The target is a DUF4440 domain-containing protein from Streptosporangiaceae, or possibly one domain of it. Its sequence is: MSLAPVETAQHVAVALQEAHAREDVDRYVELFDPAATWITSRGTLIVGRKELAEYLARVMPGGLAGGSVAYRVAHARPAGDGAAVVVIEQEYRRADGTLKEVGGRHRHTYVVTTESAGEWSIVAGQNTTVAADA

The site runs along its N-terminal tail and first helix and extends onto neighboring strands and a second helix. The binder is a 121-residue nanobody, which starts as: QVQLQESGGGLVQPGGSLRLSCAASGRTLSNAAASWFRQAPGKEREFVAVARWGGDITFYADSVQGRFTVSRDDAKNTVYLQMNSLKPEDTAVYYCAISYLKGKRTIQAYWGQGTQVTVSA

A model of the two together, with the target as the first chain:
Amino acid sequence: MSLAPVETAQHVAVALQEAHAREDVDRYVELFDPAATWITSRGTLIVGRKELAEYLARVMPGGLAGGSVAYRVAHARPAGDGAAVVVIEQEYRRADGTLKEVGGRHRHTYVVTTESAGEWSIVAGQNTTVAADA
Amino acid sequence: QVQLQESGGGLVQPGGSLRLSCAASGRTLSNAAASWFRQAPGKEREFVAVARWGGDITFYADSVQGRFTVSRDDAKNTVYLQMNSLKPEDTAVYYCAISYLKGKRTIQAYWGQGTQVTVSA
């Protein structure tokens, strides 16, 4: 019995959140396929785990500044056999628990594959910064 | 070995309510996502709701949003589905599932045997 795409998405979100909360670059990049692509919030294309690790090593350590990050599934659906499109809302909060108003909310679209025996991998991801209400 | 047993199904009139329970044994619910699925006759099994481990974060299928509430009591090793404002379209066998990460990226899941919910006048 296979789970629905949303179940896979919940586990993906938890794994990403745990790695990000630890500011653990290696743990984070291991969730991605070796050839995965990432597009940053500024539109930079990153190809492969090695480039992703180099990028995250520059931005992830210390980036939370004592605050926190949450990943929440907003949507998940199949994209053919063994693949799903997953949308995750990412939210940053300051150490005092308040939302970071500028740059604190993002939406990520991921493509996730699942192998037999339940192993998943992120093969593509993209980050869009959610603008603050004006 | 993990076993899940659903209960609380039955016959109910449209607009009525039911509360399903799912008792887990063989493993605690800690670090597990707990979810409900349903399968109507002649249809594919579909996702209903999930409660994520480590918190109160939940997600619902659009067809049940606002009417159903998933919850969990980890001390009792039990998952619940409160179903309000029931419609004939909710008629199905309801299955409980738990799932967890084994290692870094492998999901292992366990399923219950199902409980029938029938909504008819």

Both chains are numbered sequentially, with no antibody numbering scheme. However plausible, the structures and binding effects described here are computed, not measured.

Should the L101P and I107L variant, with two edits in the binder's CDR3, be considered a downgrade from the start? Yes, a large predicted downgrade. Leu101 and Ile107 both rest against target His11 and Trp120, and Ile107 also forms a backbone hydrogen bond with target Gly118. The variant cannot be placed reliably on the target, and neither edit can be blamed alone.

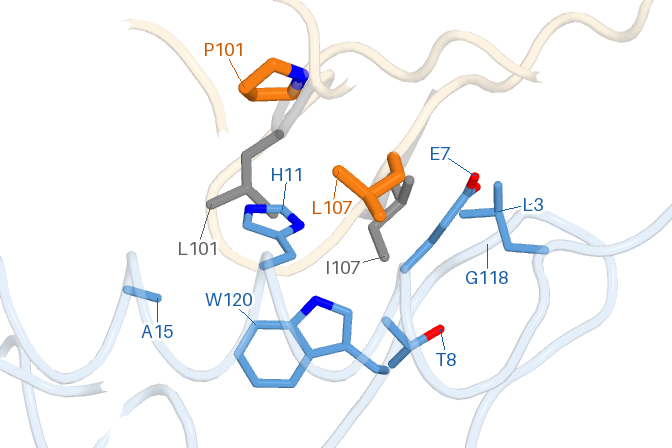
L101P and I107L near target Thr8, His11 and Trp120, with old side chains gray, new ones orange and target residues blue. Each close-up shows one of several predicted models, with close polar atoms joined by dashes; the discussion ignores those that don't recur across predictions.

Does pairing S35K with I107W improve binding? No, the prediction is a severe regression. Ser35 in CDR1 normally hydrogen-bonds to target Glu7. Both replacements are much larger, so crowding may explain why no dependable binding mode emerges, though their effects cannot be separated.

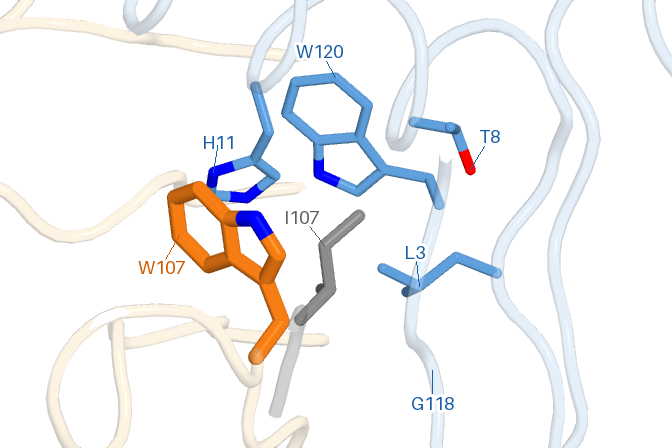
I107W laid onto the earlier design's pose, beside target Leu3, Thr8, His11 and Trp120.

Does I107Y alone make the binder stick better? No, predicted binding is worse, and the modelled arrangement is uncertain. This step isolates position 107 and suggests that the space among target Thr8, His11 and Trp120 suits a branched aliphatic side chain better than an aromatic ring.

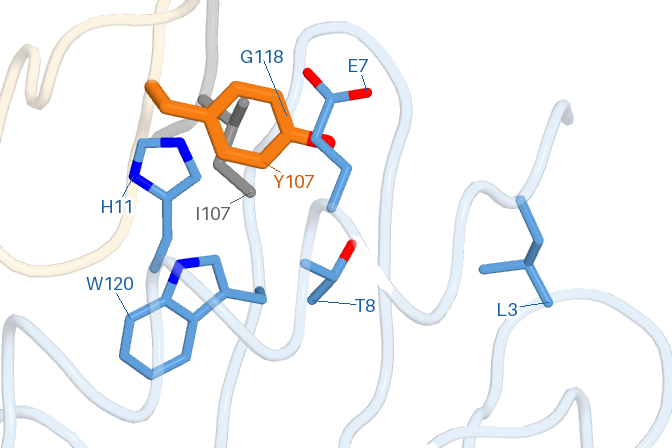
I107Y with target Thr8, His11, Gly118 and Trp120.

Does S99Q confer improved recognition? No, predicted recognition worsens greatly. Ser99 in CDR3 sits against target His11 and hydrogen-bonds to it. Glutamine can form hydrogen bonds too, but may be too long for so close an approach; without a trustworthy structure, that remains an inference.

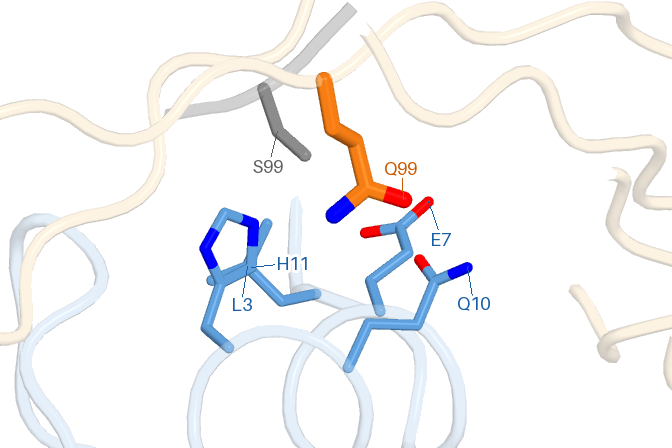
S99Q with target Glu7, Gln10 and His11.

Do R52K and I107P together help the binder bind? No, it is predicted to bind far worse. Arg52 in CDR2 touches target Val14 and hydrogen-bonds to target Gln17 and the Tyr71 backbone. Lysine keeps the charge without arginine's broad array of donors, while proline removes the backbone NH at 107. Either could matter, and the variant has no clear placement to help decide.

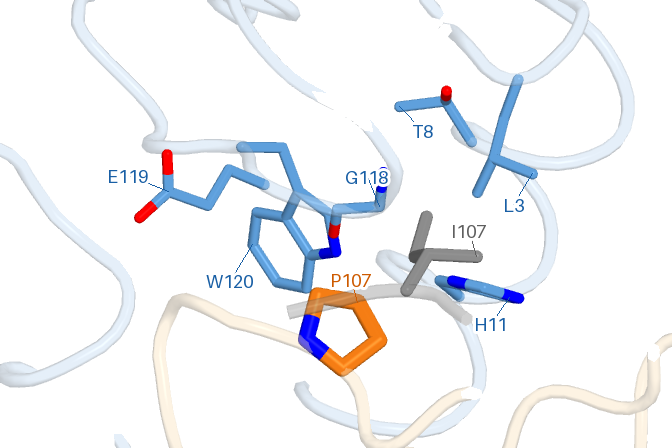
I107P with target Thr8, His11, Gly118 and Trp120.

Does Y100H enhance binding? Yes, predicted binding improves, and this variant becomes the current lead. Tyrosine and histidine alike only graze target His11 from this CDR3 position, and binder Arg45 loses a hydrogen bond to the target's Ser2 backbone. The contacts do not explain the gain.

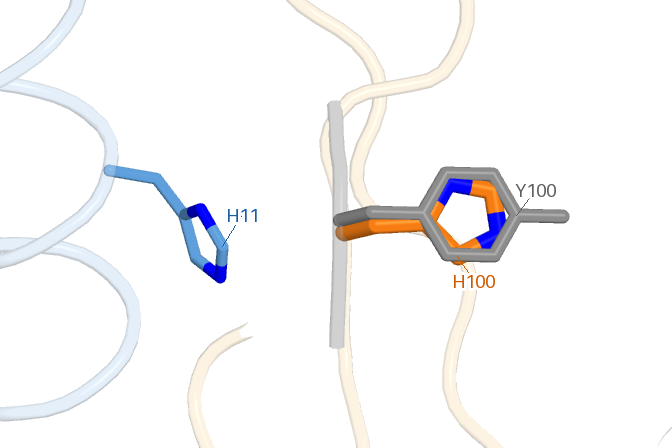
Y100H beside target His11.

Is A109L a downgrade from the current lead? Yes, a steep one by prediction. This CDR3 position touches target Leu3 with either side chain, but the surroundings change: binder Ile107 gains contact with Leu3, while framework residues Phe37 and Trp111 lose it. Leucine's bulk may disturb how the target's tail lies against the framework.

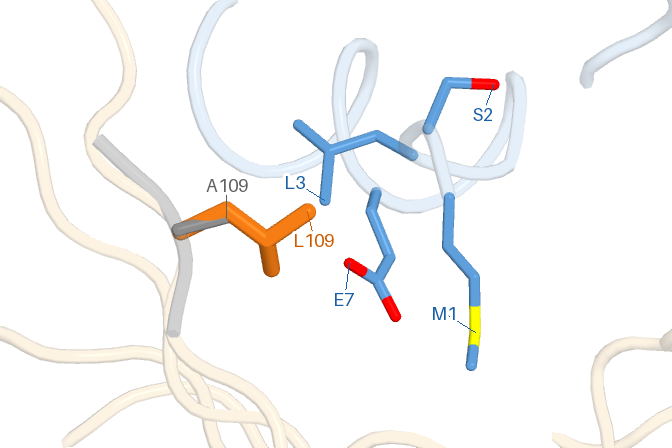
A109L with target Met1, Ser2, Leu3 and Glu7.

Does combining A33I with K104P represent an improvement? Yes, a predicted improvement, and both edits are carried forward. In CDR1, Ala33 hardly reaches target His11, whereas Ile33 lies against both Gln10 and His11 on the target helix. In CDR3, Pro104 stays in contact with target Glu30 but gives up lysine's salt bridge. Binder Asn31 also gains a hydrogen bond to target Glu18, while binder Trp53 leaves target Val14. Fuller packing on the helix is a plausible reason, although neither edit is tested alone.

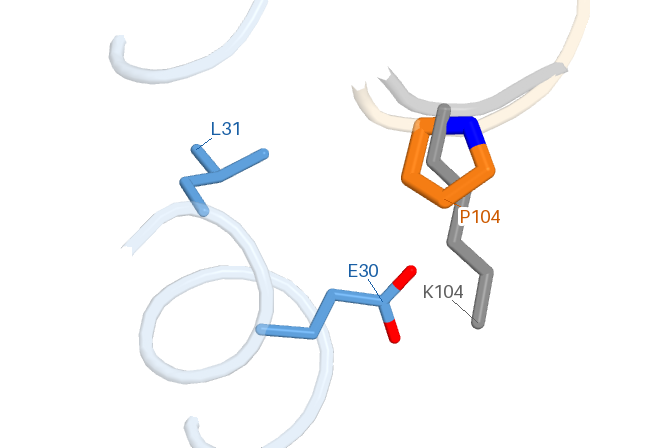
K104P with target Glu30 and Leu31.

Does R105F make the binder hold on better? No, it is expected to bind much worse. Arg105 in CDR3 forms a salt bridge with target Glu119, hydrogen-bonds to the backbone of target Glu30 and Trp120, and rests against target Leu31. Phenylalanine offers bulk without a polar side chain, which may be why the variant finds no convincing fit.

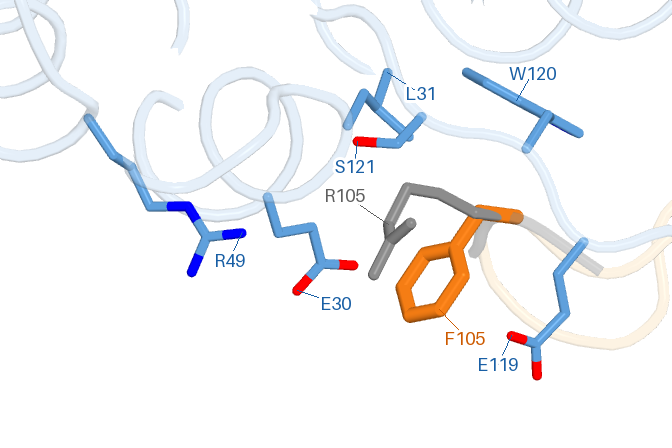
R105F with target Glu30, Leu31, Arg49, Glu119 and Trp120.

Is the target better recognized with I107N? No, computed recognition falls sharply. Asparagine keeps the backbone bond to target Gly118 and adds hydrogen bonds to that residue and to target His11, but loses isoleucine's packing against target Leu3, Thr8 and Trp120. Extra hydrogen bonds apparently cannot repay the loss of a well-shaped hydrophobic side chain.

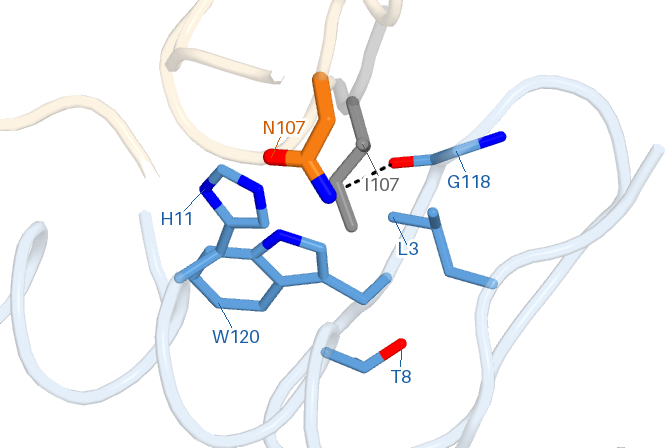
I107N with target Leu3, Thr8, His11, Gly118 and Trp120.

Does binding go up with R52L? No, it goes down in the prediction. Leucine touches target Gln10 in place of Val14, which binder Trp53 picks up, and the bond from binder Asn31 to target Glu18 disappears. A shorter, nonpolar side chain also cannot offer the hydrogen bonds that Arg52 makes in the starting design, which may contribute.

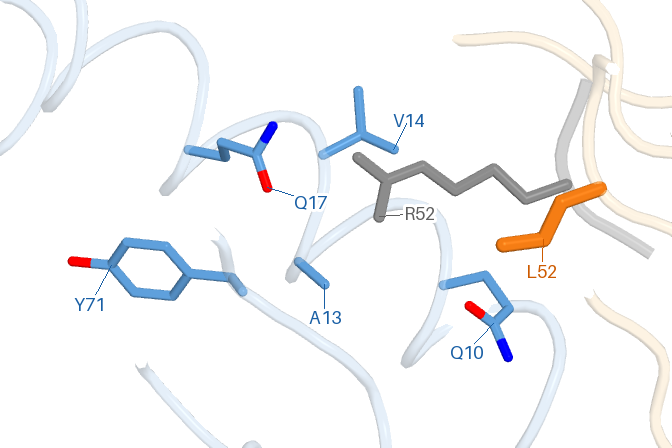
R52L with target Gln10, Val14, Gln17 and Tyr71.

Does the A109R variant enhance binding? Yes, modelled binding strengthens, and the edit joins the current lead. Arginine keeps the contact with target Leu3 and adds a salt bridge to target Glu7 and a hydrogen bond to the target's Met1 backbone. Binder Phe37 and Ile107 give up some packing. Since leucine does poorly here, the benefit probably comes from charge and polar reach more than from size.

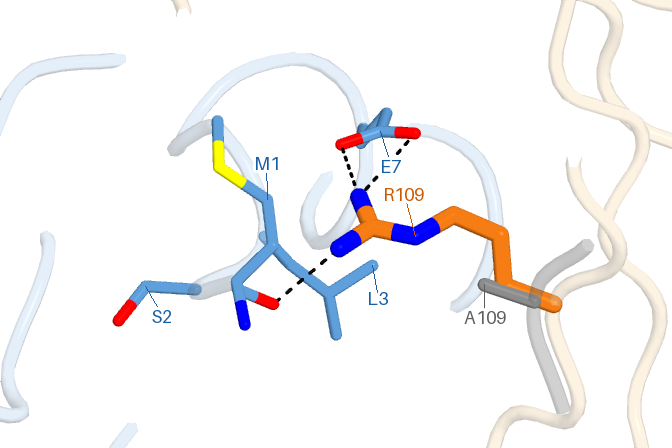
A109R with target Met1, Ser2, Leu3 and Glu7.

Should F59G count as a downgrade? Yes, a major predicted downgrade. Phe59 in CDR2 covers a hydrophobic patch of target Val6, Val73 and Ala74, whereas glycine makes no lasting contact. Binder Ile57 now reaches target Val73, but seemingly cannot replace the ring, and binder Arg109 loses its contacts with target Met1 and Leu3.

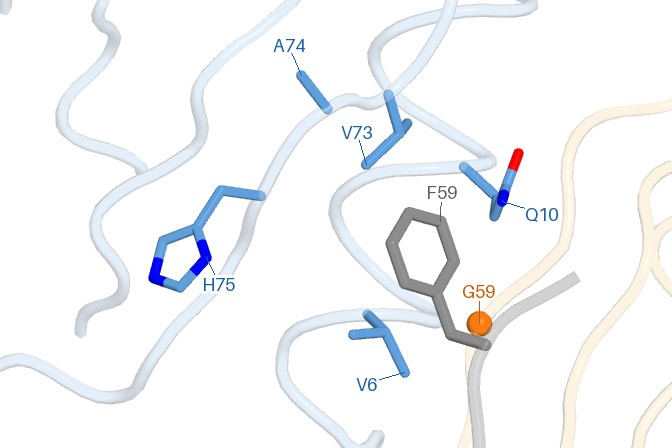
F59G with target Val6, Val73 and Ala74.

Is S35A an improvement? No, predicted binding is about the same, and the current lead keeps serine. Alanine loses the hydrogen bond to target Glu7 but still touches that residue. The hydroxyl therefore looks dispensable, at least when binder Arg109 also engages Glu7.

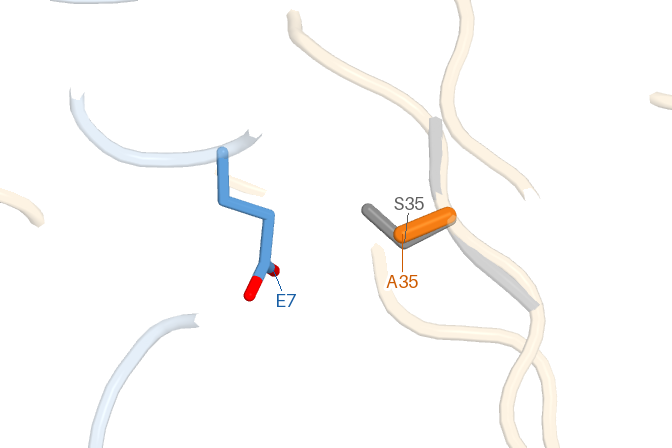
S35A beside target Glu7.

Does T106V make the binder stick better? No, predicted binding is far worse. Thr106 in CDR3 only brushes target residues Ala117 to Trp120, but valine settles against target Leu3 and the binder shifts. Despite some new contacts, binder Ser99 loses its hydrogen bond to target His11. Swapping a hydroxyl for a methyl may change how the loop sits, even where direct contact is slight.

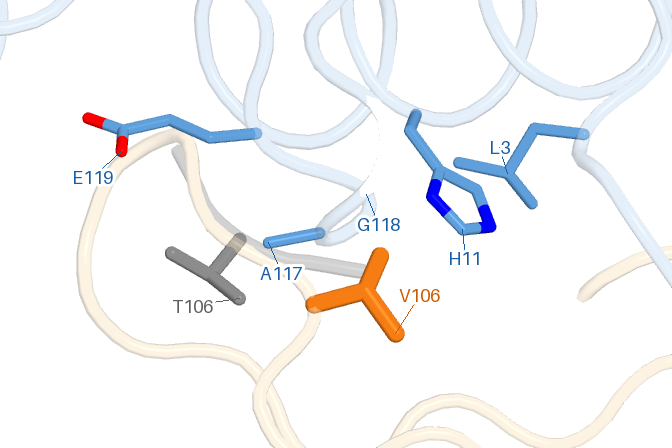
T106V with target Leu3, Ala117, Gly118 and Glu119.

Do I57M and T106I together improve recognition? No, it is predicted to worsen greatly. Ile57 in CDR2 ordinarily leans on target Arg72, and the variant yields no reliable complex. Another nonpolar residue at 106 echoes the previous step, but methionine's share is unknown.

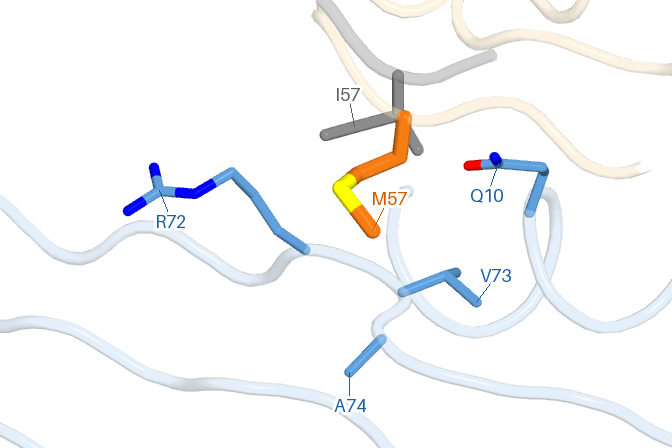
I57M with target Gln10, Arg72, Val73 and Ala74.

Does the binder bind better with L101I? No, it is computed to bind worse. Leu101 touches target His11, Ala15 and Trp120; isoleucine keeps Ala15 and gains Val14 but leaves both aromatic residues. The two side chains are the same size, so the position of the branch probably matters.

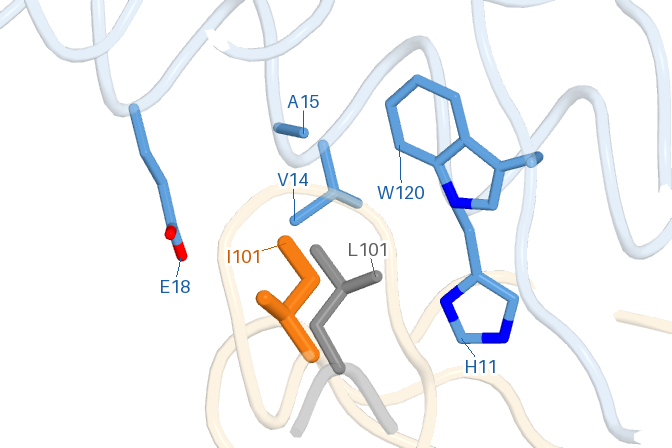
L101I with target His11, Val14, Ala15 and Trp120.

Does R109Y enhance binding? No, it greatly reduces predicted binding. Tyrosine touches target Leu3 and hydrogen-bonds to target Glu7, but the salt bridge and the bond to the target's Met1 backbone are gone. A neutral hydrogen bond seems a poor substitute for arginine's interactions.

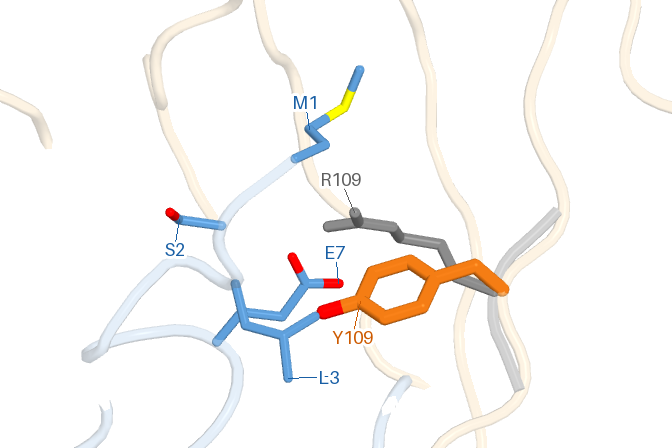
R109Y with target Met1, Ser2, Leu3 and Glu7.

The best design overall carries A33I, Y100H, K104P and A109R. It is predicted to bind far better than the start, with a confidently modelled interface. Its sequence is: QVQLQESGGGLVQPGGSLRLSCAASGRTLSNAIASWFRQAPGKEREFVAVARWGGDITFYADSVQGRFTVSRDDAKNTVYLQMNSLKPEDTAVYYCAISHLKGPRTIQRYWGQGTQVTVSA

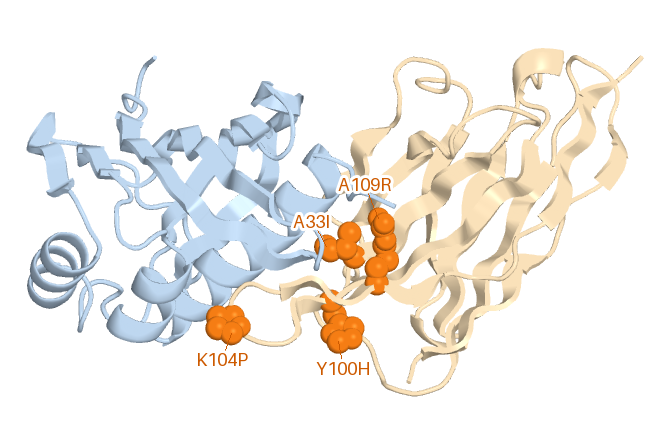
The whole final complex, with the target pale blue, the binder pale orange and the A33I, Y100H, K104P and A109R side chains as orange spheres.

Against this target, the predictions favor a binder with closely fitted aliphatic side chains, Leu101 and Ile107, on target His11 and Trp120, and the ring of binder Phe59 over target Val6, Val73 and Ala74. Around these contacts they favor arginines: at binder position 109 for target Glu7, at 105 for target Glu119 and nearby backbone, and at 52 for target Gln17 and Tyr71. Binder position 99 appears to need a small side chain such as serine, while 35 accepts serine or alanine. The binder's Ile33 and Pro104 are favored as a pair, and its His100 for reasons that remain unclear.

The predictions argue against tyrosine or asparagine at binder position 107, altered branching at 101, glutamine at 99, a nonpolar replacement for Thr106, loss of the ring at 59, and trading any of those arginines for leucine or an aromatic residue.